Interviewer: The target is a cyanobacterial Mini-ribonuclease 3, with this sequence: MPSGLDAAGSCPAEKGFREQDLQRLSPAALAYVGDAVYELHVRIACLLPPKRIQDYHRQVVEQVRAESQAAQVRSLSSHLTEQEQDIVRRGRNAAQRGPRRVDAEIYRQATGLETLLGYLYLSNPGRLQELLAQMQPLENLKPPPEASGEKGGERGGEKA

The starting design is a helical minibinder: MREARRLAREMFRELEKVAKSDLSDADKNDLFLRVFFKFRRRIRELSDSDKFYVKLAYARIYAYLLVNYGISDEAIRRNKRAWKSV

In silico complex, binder last:
């Protein structure tokens, strides 16, 4: 019963933020929320179709890494309002330097996505669900193998 | 879920005490991590869905602490990284 926790000292995990408080949140705070939101979405999306647990874990790892987040935010860009585009830009611009193995622009784009998702989670959950529904599902994220040499072309290179 | 909500409340009480203190940001940042690691075992014992409730709760708590007590972004980044150990 969450209402019994709304007295003084109630847990903020069970309360919303006032509009003016949302404006005071740093991109770091929003991205922290968005990281969790995105991971939850990915883990739910990977449940179907059923698969071996090792394949499930591999798909989750692949989808939560910065490169996948960057691809998602680029794919969503035409669906964002001007305000949402501004929030992504704020997150991109505030991102700290990421791991050396991750391209710097990729890391900034991923942080921009997390910032947006965190903001929407706290301010407009209905809109969050709309955007999450527009993200490429896993089956669409294994798009044309053309970039990977889609012909069973192992024969072509196999003798070389 | 009842355990995850209780855990979130316990964590909030301890994190808020740190945020309210007169300590330097560096000392607060260290104590925030100590609170996380105090609760880490209980977090690991939760179901996957309850773990994610607590992960979101932690992030929301940090957002609250930023707005109300002006905690540092470094504290927030450190705790985000600490979740990789769960």
């Amino acid at each position: 019963m969450p209402s019994g926790l709304d007295a003084a000292g109630s847990c903020p995990a069970e309360k919303g933020f006032r509009e003016q408080d949302l404006q005071r949140l740093s991109p770091a705070a929003l991205a922290y929320v968005g990281d969790a939101v995105y991971e939850l979405h990915v883990r739910i999306a990977c449940l179907l179709p059923p698969k071996r647990i090792q394949d499930y874990h591999r798909q989750v790892v692949e989808q939560v890494r910065a490169e996948s987040q960057a691809a998602q935010v680029r794919s969503l860009s035409s669906h964002l309002t001007e305000q949402e585009q501004d929030i992504v830009r704020r997150g991109r611009n505030a991102a700290q330097r990421g791991p050396r193995r991750v391209d710097a622009e990729i890391y900034r784009q991923a942080t921009g996505l997390e910032t947006l998702l965190g903001y929407l989670y706290l301010s407009n959950p209905g809109r969050l669900q709309e955007l999450l529904a527009q993200m490429q599902p896993l089956e669409n994220l294994k798009p044309p193998p053309e970039a990977s040499g889609e012909k069973g072309g192992e024969r072509g290179g196999e003798k070389a | 879920m009842r355990e995850a909500r209780r855990l979130a409340r316990e964590m909030f009480r301890e994190l808020e005490k740190v945020a309210k203190s007169d300590l330097s940001d560096a000392d607060k940042n260290d104590l925030f991590l100590r609170v996380f690691f105090k609760f880490r075992r209980r977090i690991r014992e939760l179901s996957d869905s309850d773990k994610f409730y607590v992960k979101l709760a932690y992030a929301r708590i940090y957002a609250y602490l930023l707005v109300n007590y002006g905690i540092s972004d470094e504290a927030i980044r450190r705790n985000k990284r600490a979740w990789k150990s769960v």

Where do they meet?

Designer: Mainly along the binder's helices 3 and 4. They cover a largely nonpolar target surface that includes Pro12, Phe17, Leu25, Tyr32, Val33, Ala36 and Tyr121, bordered by the acidic Asp35, Glu39 and Glu114. All structures and binding outcomes here are computed by a model, not measured. Each design adds binder mutations to the baseline, the best design so far, and they stay only if it improves.

Interviewer: What happens with Leu7Ile and Tyr64Glu?

Designer: Computed binding goes down sharply, and the model cannot place the binder reliably. Leu7, in helix 1, has no steady target contact, while Tyr64, in helix 3, rests against the target's Pro12 and Phe17. Putting a charge against those nonpolar rings is the likelier problem.

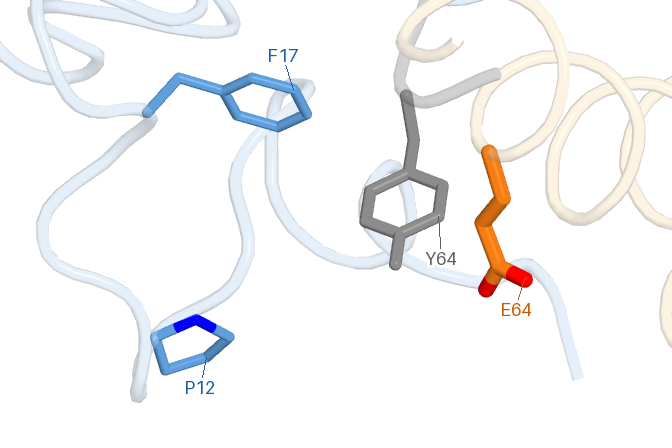
Tyr64Glu beside the target's Pro12 and Phe17, with the old side chain gray, the new one orange and target residues blue. Only one of the repeated predictions is pictured each time, with dashes for its possible hydrogen bonds; the discussion ignores those that don't recur across predictions.

Interviewer: And Ala8Glu with Ala59Asp?

Designer: A large predicted loss, with no trustworthy pose. Ala8 only grazes the target's Cys11, but Ala59, in helix 3, sits against its Tyr32 and Val33. Aspartate there would probably shed water without finding a compensating partner.

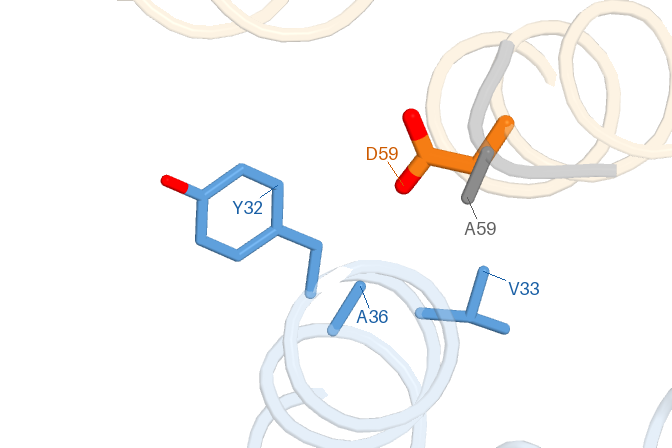
Ala59Asp with the target's Tyr32, Val33 and Ala36.

Interviewer: How about Arg60Leu and Lys80Arg?

Designer: The pair is predicted to strengthen binding and becomes the baseline. Arg60 hydrogen-bonds to the target's backbone at Pro12, Ala13 and Lys15. Leucine gives that up, keeps the packing against Ala13 and Tyr121, and adds packing against Pro12 and Val33, which suits this greasy patch. In helix 4, Arg80 retains lysine's salt bridge to the target's Glu114 and adds one to Asp35, plausibly because its charged group is broader.

Elsewhere, the binder's Ile61 reaches the target's Pro12, while Arg5 and Tyr53 let go of target Glu14, and Asn79 loosens from target Tyr32. Neither mutation can be credited alone.

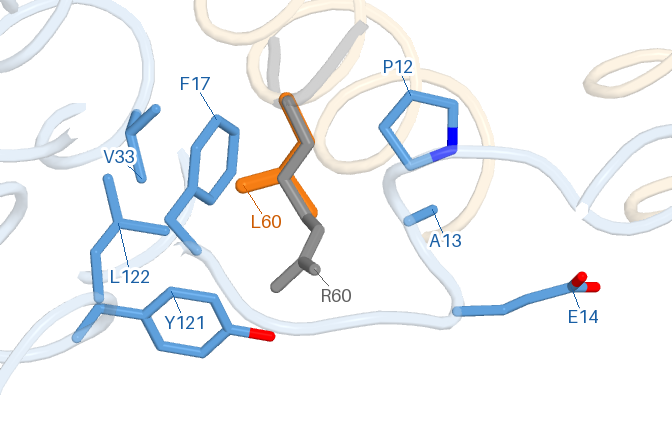
Arg60Leu among the target's Pro12, Ala13, Val33 and Tyr121.

Interviewer: What do Asp48Glu and Ala59Lys do?

Designer: They are predicted to weaken binding. Either acid at 48 just brushes the target's His57. Lys59 forms salt bridges with the target's Asp35 and Glu39, but in a different pose, without alanine's contacts to Tyr32 and Val33. I infer that lysine does not fit the original space, and that the new bridges fail to pay for the move.

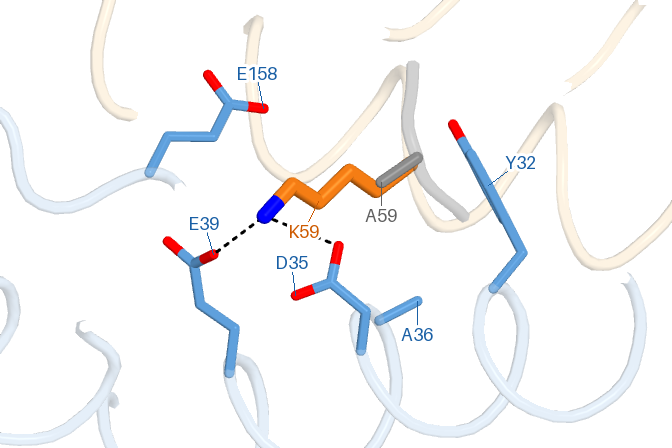
Ala59Lys near the target's Tyr32, Asp35, Ala36 and Glu39, with the old binder laid onto the new pose.

Interviewer: Next, Leu56Met and Ile61Tyr?

Designer: Computed binding goes down steeply, leaving the pose uncertain. In the baseline, these helix 3 residues touch the target's Ala36 and Pro12, respectively. Methionine is more flexible than leucine and tyrosine bulkier than isoleucine, so either could disturb a close fit.

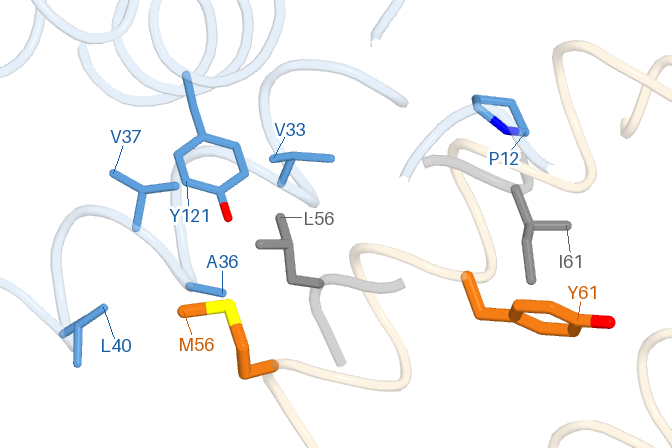
Leu56Met and Ile61Tyr with the target's Pro12, Ala36 and Tyr121.

Interviewer: What about Asp48Asn with Ala59Leu?

Designer: That brings a large predicted loss and no dependable pose. Asp48 is peripheral, so suspicion falls on position 59. Leucine is nonpolar, like the target surface at Tyr32 and Val33, which suggests that size matters there even without a charge.

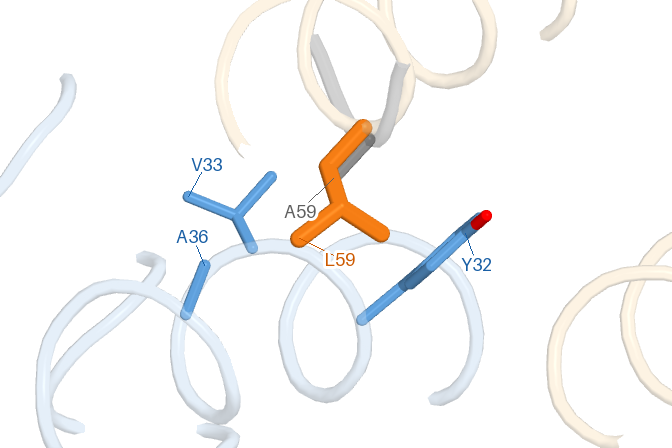
Ala59Leu by the target's Tyr32, Val33 and Ala36, with the variant laid onto the earlier design's pose.

Interviewer: And Leu56Val with Ala59Phe?

Designer: These are predicted to diminish binding greatly, and the complex is again unresolved. Valine may fall short of the target's Ala36, and it favors helices less than leucine does. A phenyl ring at 59 probably crowds the target's Tyr32 and Val33. Every replacement for Ala59 so far is larger and accompanies a loss, though always with a second mutation.

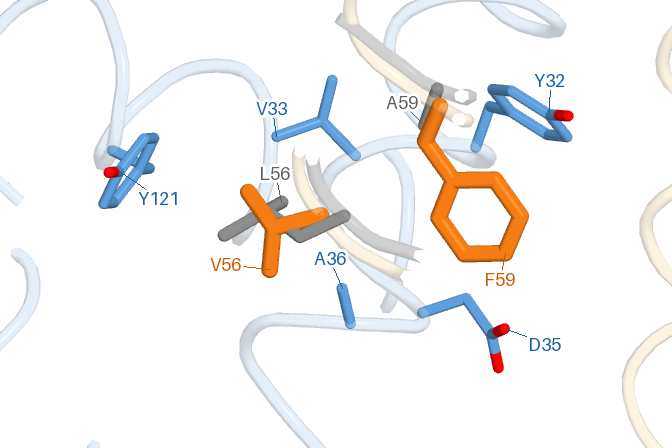
Ala59Phe and Leu56Val near the target's Tyr32, Val33, Ala36 and Tyr121.

Interviewer: How do Tyr62Lys and Arg80Trp fare?

Designer: Computed binding goes far down, with no convincing placement. The binder's Tyr62 and Arg80 both lean on the target's Tyr32. Lysine removes an aromatic partner for that ring, and tryptophan cannot form arginine's salt bridges to the target's Asp35 and Glu114. Both could contribute.

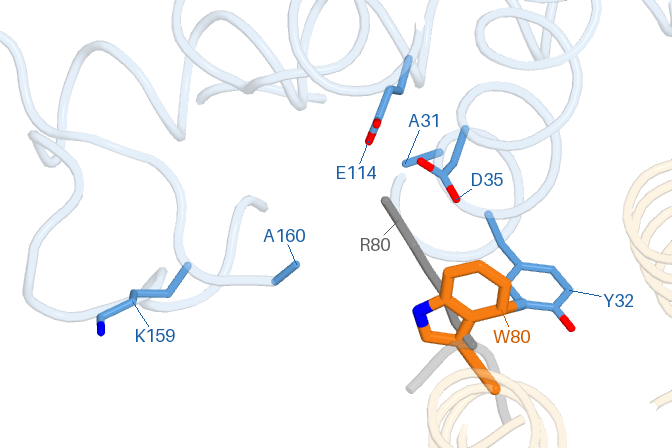
Arg80Trp beside the target's Tyr32, Asp35 and Glu114.

Interviewer: What comes of Asp73Gly and Arg77Lys?

Designer: A heavy predicted loss, and the model is unsure where the binder sits. In helix 4, Asp73 hydrogen-bonds to the target's Ser26 and touches Ala28, while Arg77 lies against the target's Gln96. Glycine removes the bonding side chain and may loosen the helix. The lysine looks milder, but is not tested separately.

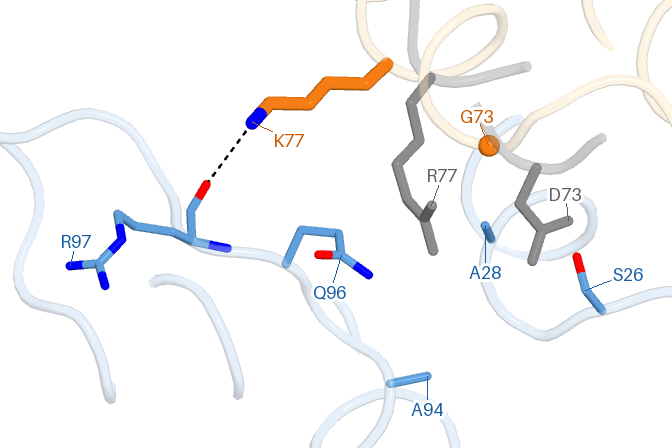
Arg77Lys and Asp73Gly with the target's Ser26, Ala28 and Gln96.

Interviewer: And Leu66Gln with Asn79Val?

Designer: Computed binding goes up, so both join the baseline. Leu66, late in helix 3, simply lies against the target's Leu25 and Ser26. Glutamine still touches Leu25 and hydrogen-bonds to both the side chain and backbone of Ser26, a good match for a loop with available polar groups. In helix 4, Val79 packs against the target's Tyr32, which asparagine only skims.

The binder's Ala63 also gains contact with target Leu25, and Val67 with target Phe17, although Lys55 loses its salt bridge to target Asp35. The benefit belongs to the pair.

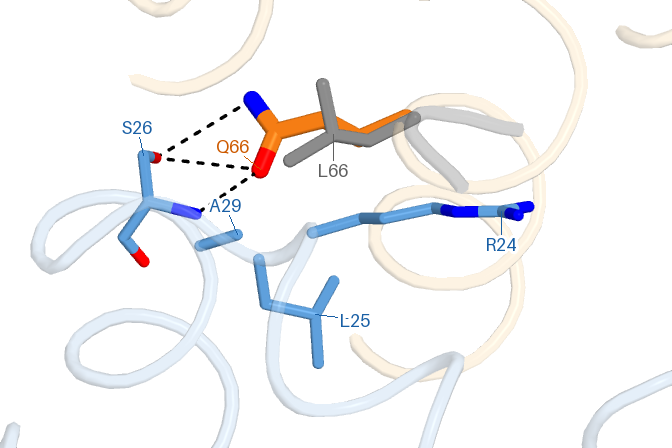
Leu66Gln next to the target's Leu25 and Ser26.

Interviewer: What is the result of Ala8Leu and Ala63Asp?

Designer: They are predicted to weaken binding severely, with no reliable pose. Ala8 is at the fringe, by the target's Cys11. Ala63, in helix 3, nestles against the target's Phe17 and Leu25, where a larger, charged side chain would probably be hard to bury.

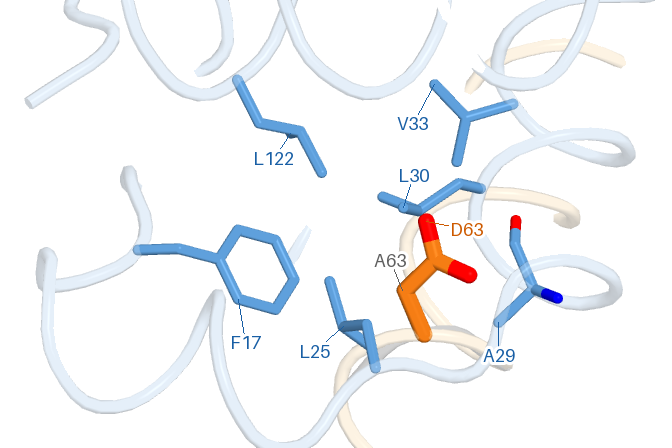
Ala63Asp near the target's Phe17 and Leu25, with the variant laid onto the earlier design's pose.

Interviewer: Then Arg9Lys with Ala63Leu?

Designer: A predicted loss. In helix 1, Arg9 has a salt bridge to the target's Glu14 and a hydrogen bond to its Ala8 backbone, whereas lysine merely touches Ser10. Leu63 keeps the target's Phe17 and Leu25 and adds Ala29 and Val33. Yet the binder's Val67 loses packing against target Arg24, Ile76 leaves target Ala28, and Trp83 loses its hydrogen bond to target Tyr32. The extra bulk may prop the surfaces apart.

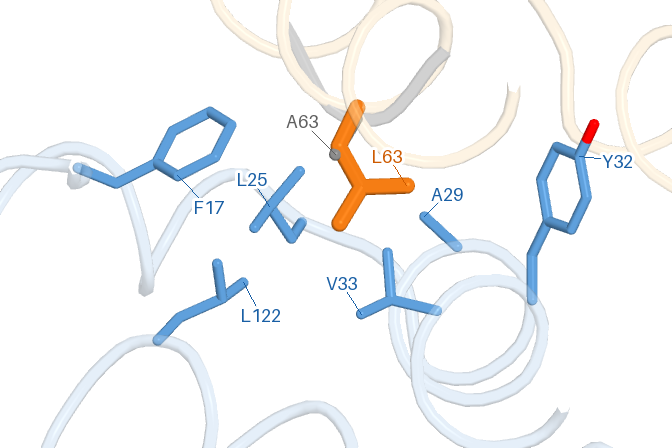
Ala63Leu among the target's Phe17, Leu25, Ala29 and Val33.

Interviewer: What about Tyr58Trp and Val67Tyr?

Designer: Computed binding goes down a long way. Either ring at 58 hardly meets the target's Tyr32. Val67, at the end of helix 3, fits among the target's Phe17, Asp21, Arg24 and Leu25. Tyrosine keeps the Arg24 contacts and gains a hydrogen bond to Asp21, but loses Phe17 and Leu25. That nonpolar packing seems worth more than the new bond.

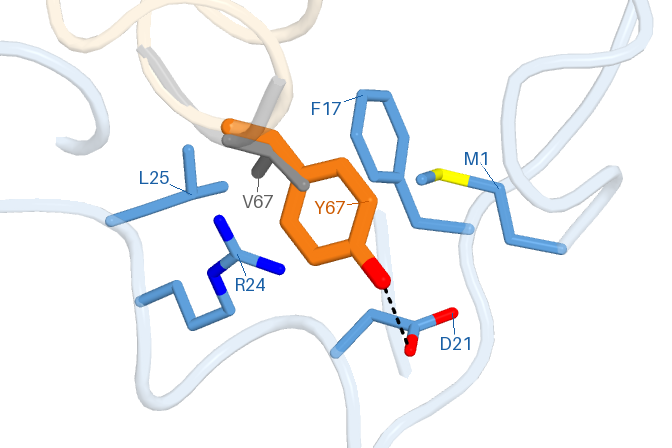
Val67Tyr with the target's Phe17, Asp21, Arg24 and Leu25.

Interviewer: How do Phe52Met and Ala57Ser turn out?

Designer: They are predicted to boost binding and are carried forward. Met52, early in helix 3, preserves phenylalanine's contacts with the target's Ala36, Glu39 and Leu40 and extends to Arg43. A flexible chain may follow this helical surface better than a rigid ring. Ser57, like alanine, scarcely touches the target's Ala13, so the contacts reveal no role for it. The binder's Leu56 also gains packing against target Tyr121, and Arg5 against target Leu5.

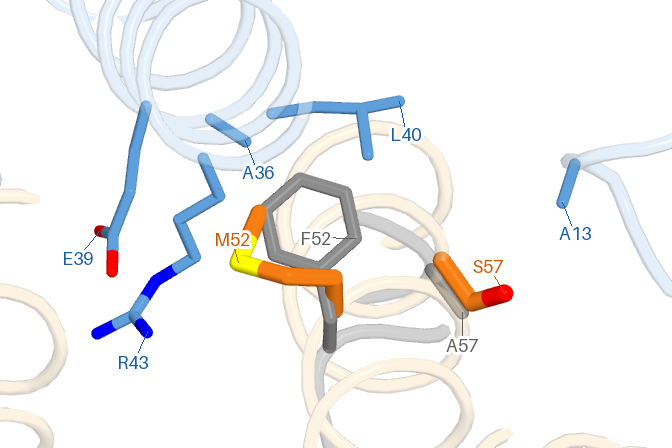
Phe52Met and Ala57Ser with the target's Ala13, Ala36, Glu39, Leu40 and Arg43.

Interviewer: And Tyr53Lys with Gln66Ile?

Designer: The predicted loss is large. In this baseline, Tyr53 again hydrogen-bonds to the target's Glu14, but lysine finds no steady partner despite its complementary charge. Ile66 touches the target's Leu25 and cannot replace glutamine's hydrogen bonds to Ser26. The binder's Lys55 regains its bridge to target Asp35, while Ile61 loses target Pro12. Together with the earlier leucine, this points toward an amide at 66, without isolating it.

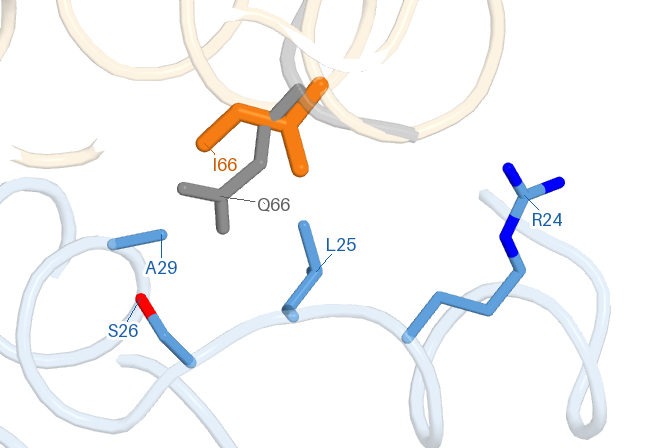
Gln66Ile beside the target's Leu25 and Ser26.

Interviewer: What follows from Ala63Thr and Asp73Gln?

Designer: Computed binding goes down drastically, and no credible pose emerges. Threonine brings a branch and a hydroxyl to the apparently snug spot by the target's Phe17 and Leu25. Glutamine at 73 is longer than aspartate and neutral, and may miss the hydrogen bond to the target's Ser26.

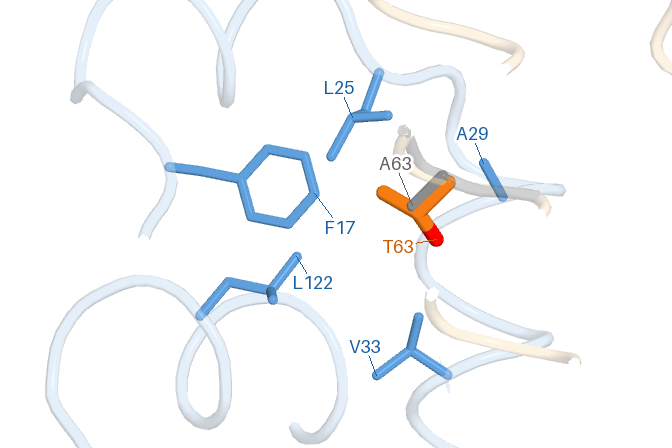
Ala63Thr near the target's Phe17 and Leu25, with the variant laid onto the earlier design's pose.

Interviewer: And Asp48Gln with Met52Tyr?

Designer: That pair is predicted to diminish binding. Gln48 loses aspartate's faint contacts with the target's Arg43 and His57. Tyr52 hydrogen-bonds to the target's Arg43 and still touches Glu39, but abandons Ala36 and Leu40. The binder's Arg5 and Ile76 also lose target Leu5 and Ala28, respectively. Again, a hydrogen bond appears to be a poor trade for nonpolar packing.

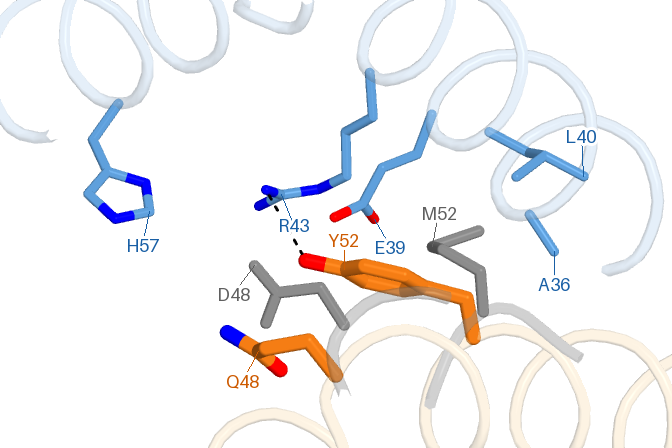
Met52Tyr and Asp48Gln with the target's Ala36, Glu39, Leu40, Arg43 and His57.

Interviewer: Which design is best overall?

Designer: The one carrying Phe52Met, Ala57Ser, Arg60Leu, Leu66Gln, Asn79Val and Lys80Arg. Its predicted binding is far stronger than the starting design's, and its modelled interface is confident.

Its sequence is: MREARRLAREMFRELEKVAKSDLSDADKNDLFLRVFFKFRRRIRELSDSDKMYVKLSYALIYAYLQVNYGISDEAIRRVRRAWKSV

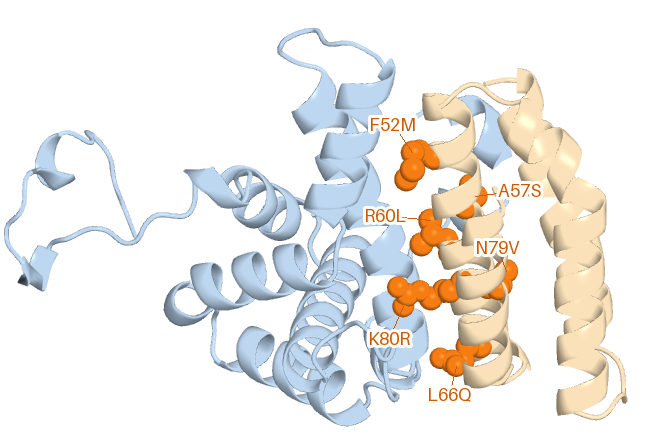
The final complex, with the target pale blue, the binder pale orange and side chains that differ from the start as orange spheres.

Interviewer: So what does this target want from a binder?

Designer: Since the mutations come in pairs, preferences at single positions are inferences. The predictions favor a close-fitting nonpolar face on helix 3. It has alanine at 59, against the target's Tyr32 and Val33, and at 63, against its Phe17 and Leu25. Around these sit medium-sized hydrophobic side chains, Met52, Leu56, Leu60, Ile61 and Val67, with Tyr64 over the target's Pro12. The binder's Tyr62, Ile76, Val79 and Trp83 gather around the target's Tyr32.

Polar groups are favored where they meet a well-placed partner: Gln66 and Asp73 at the target's Ser26, Tyr53 at its Glu14, Lys55 at its Glu39, and Arg80 between its Asp35 and Glu114. The predictions argue against enlarging binder positions 59 or 63, placing acids against the nonpolar patch, stripping away those polar partners, or giving up close packing at 52 or 67 for a tyrosine's hydrogen bond.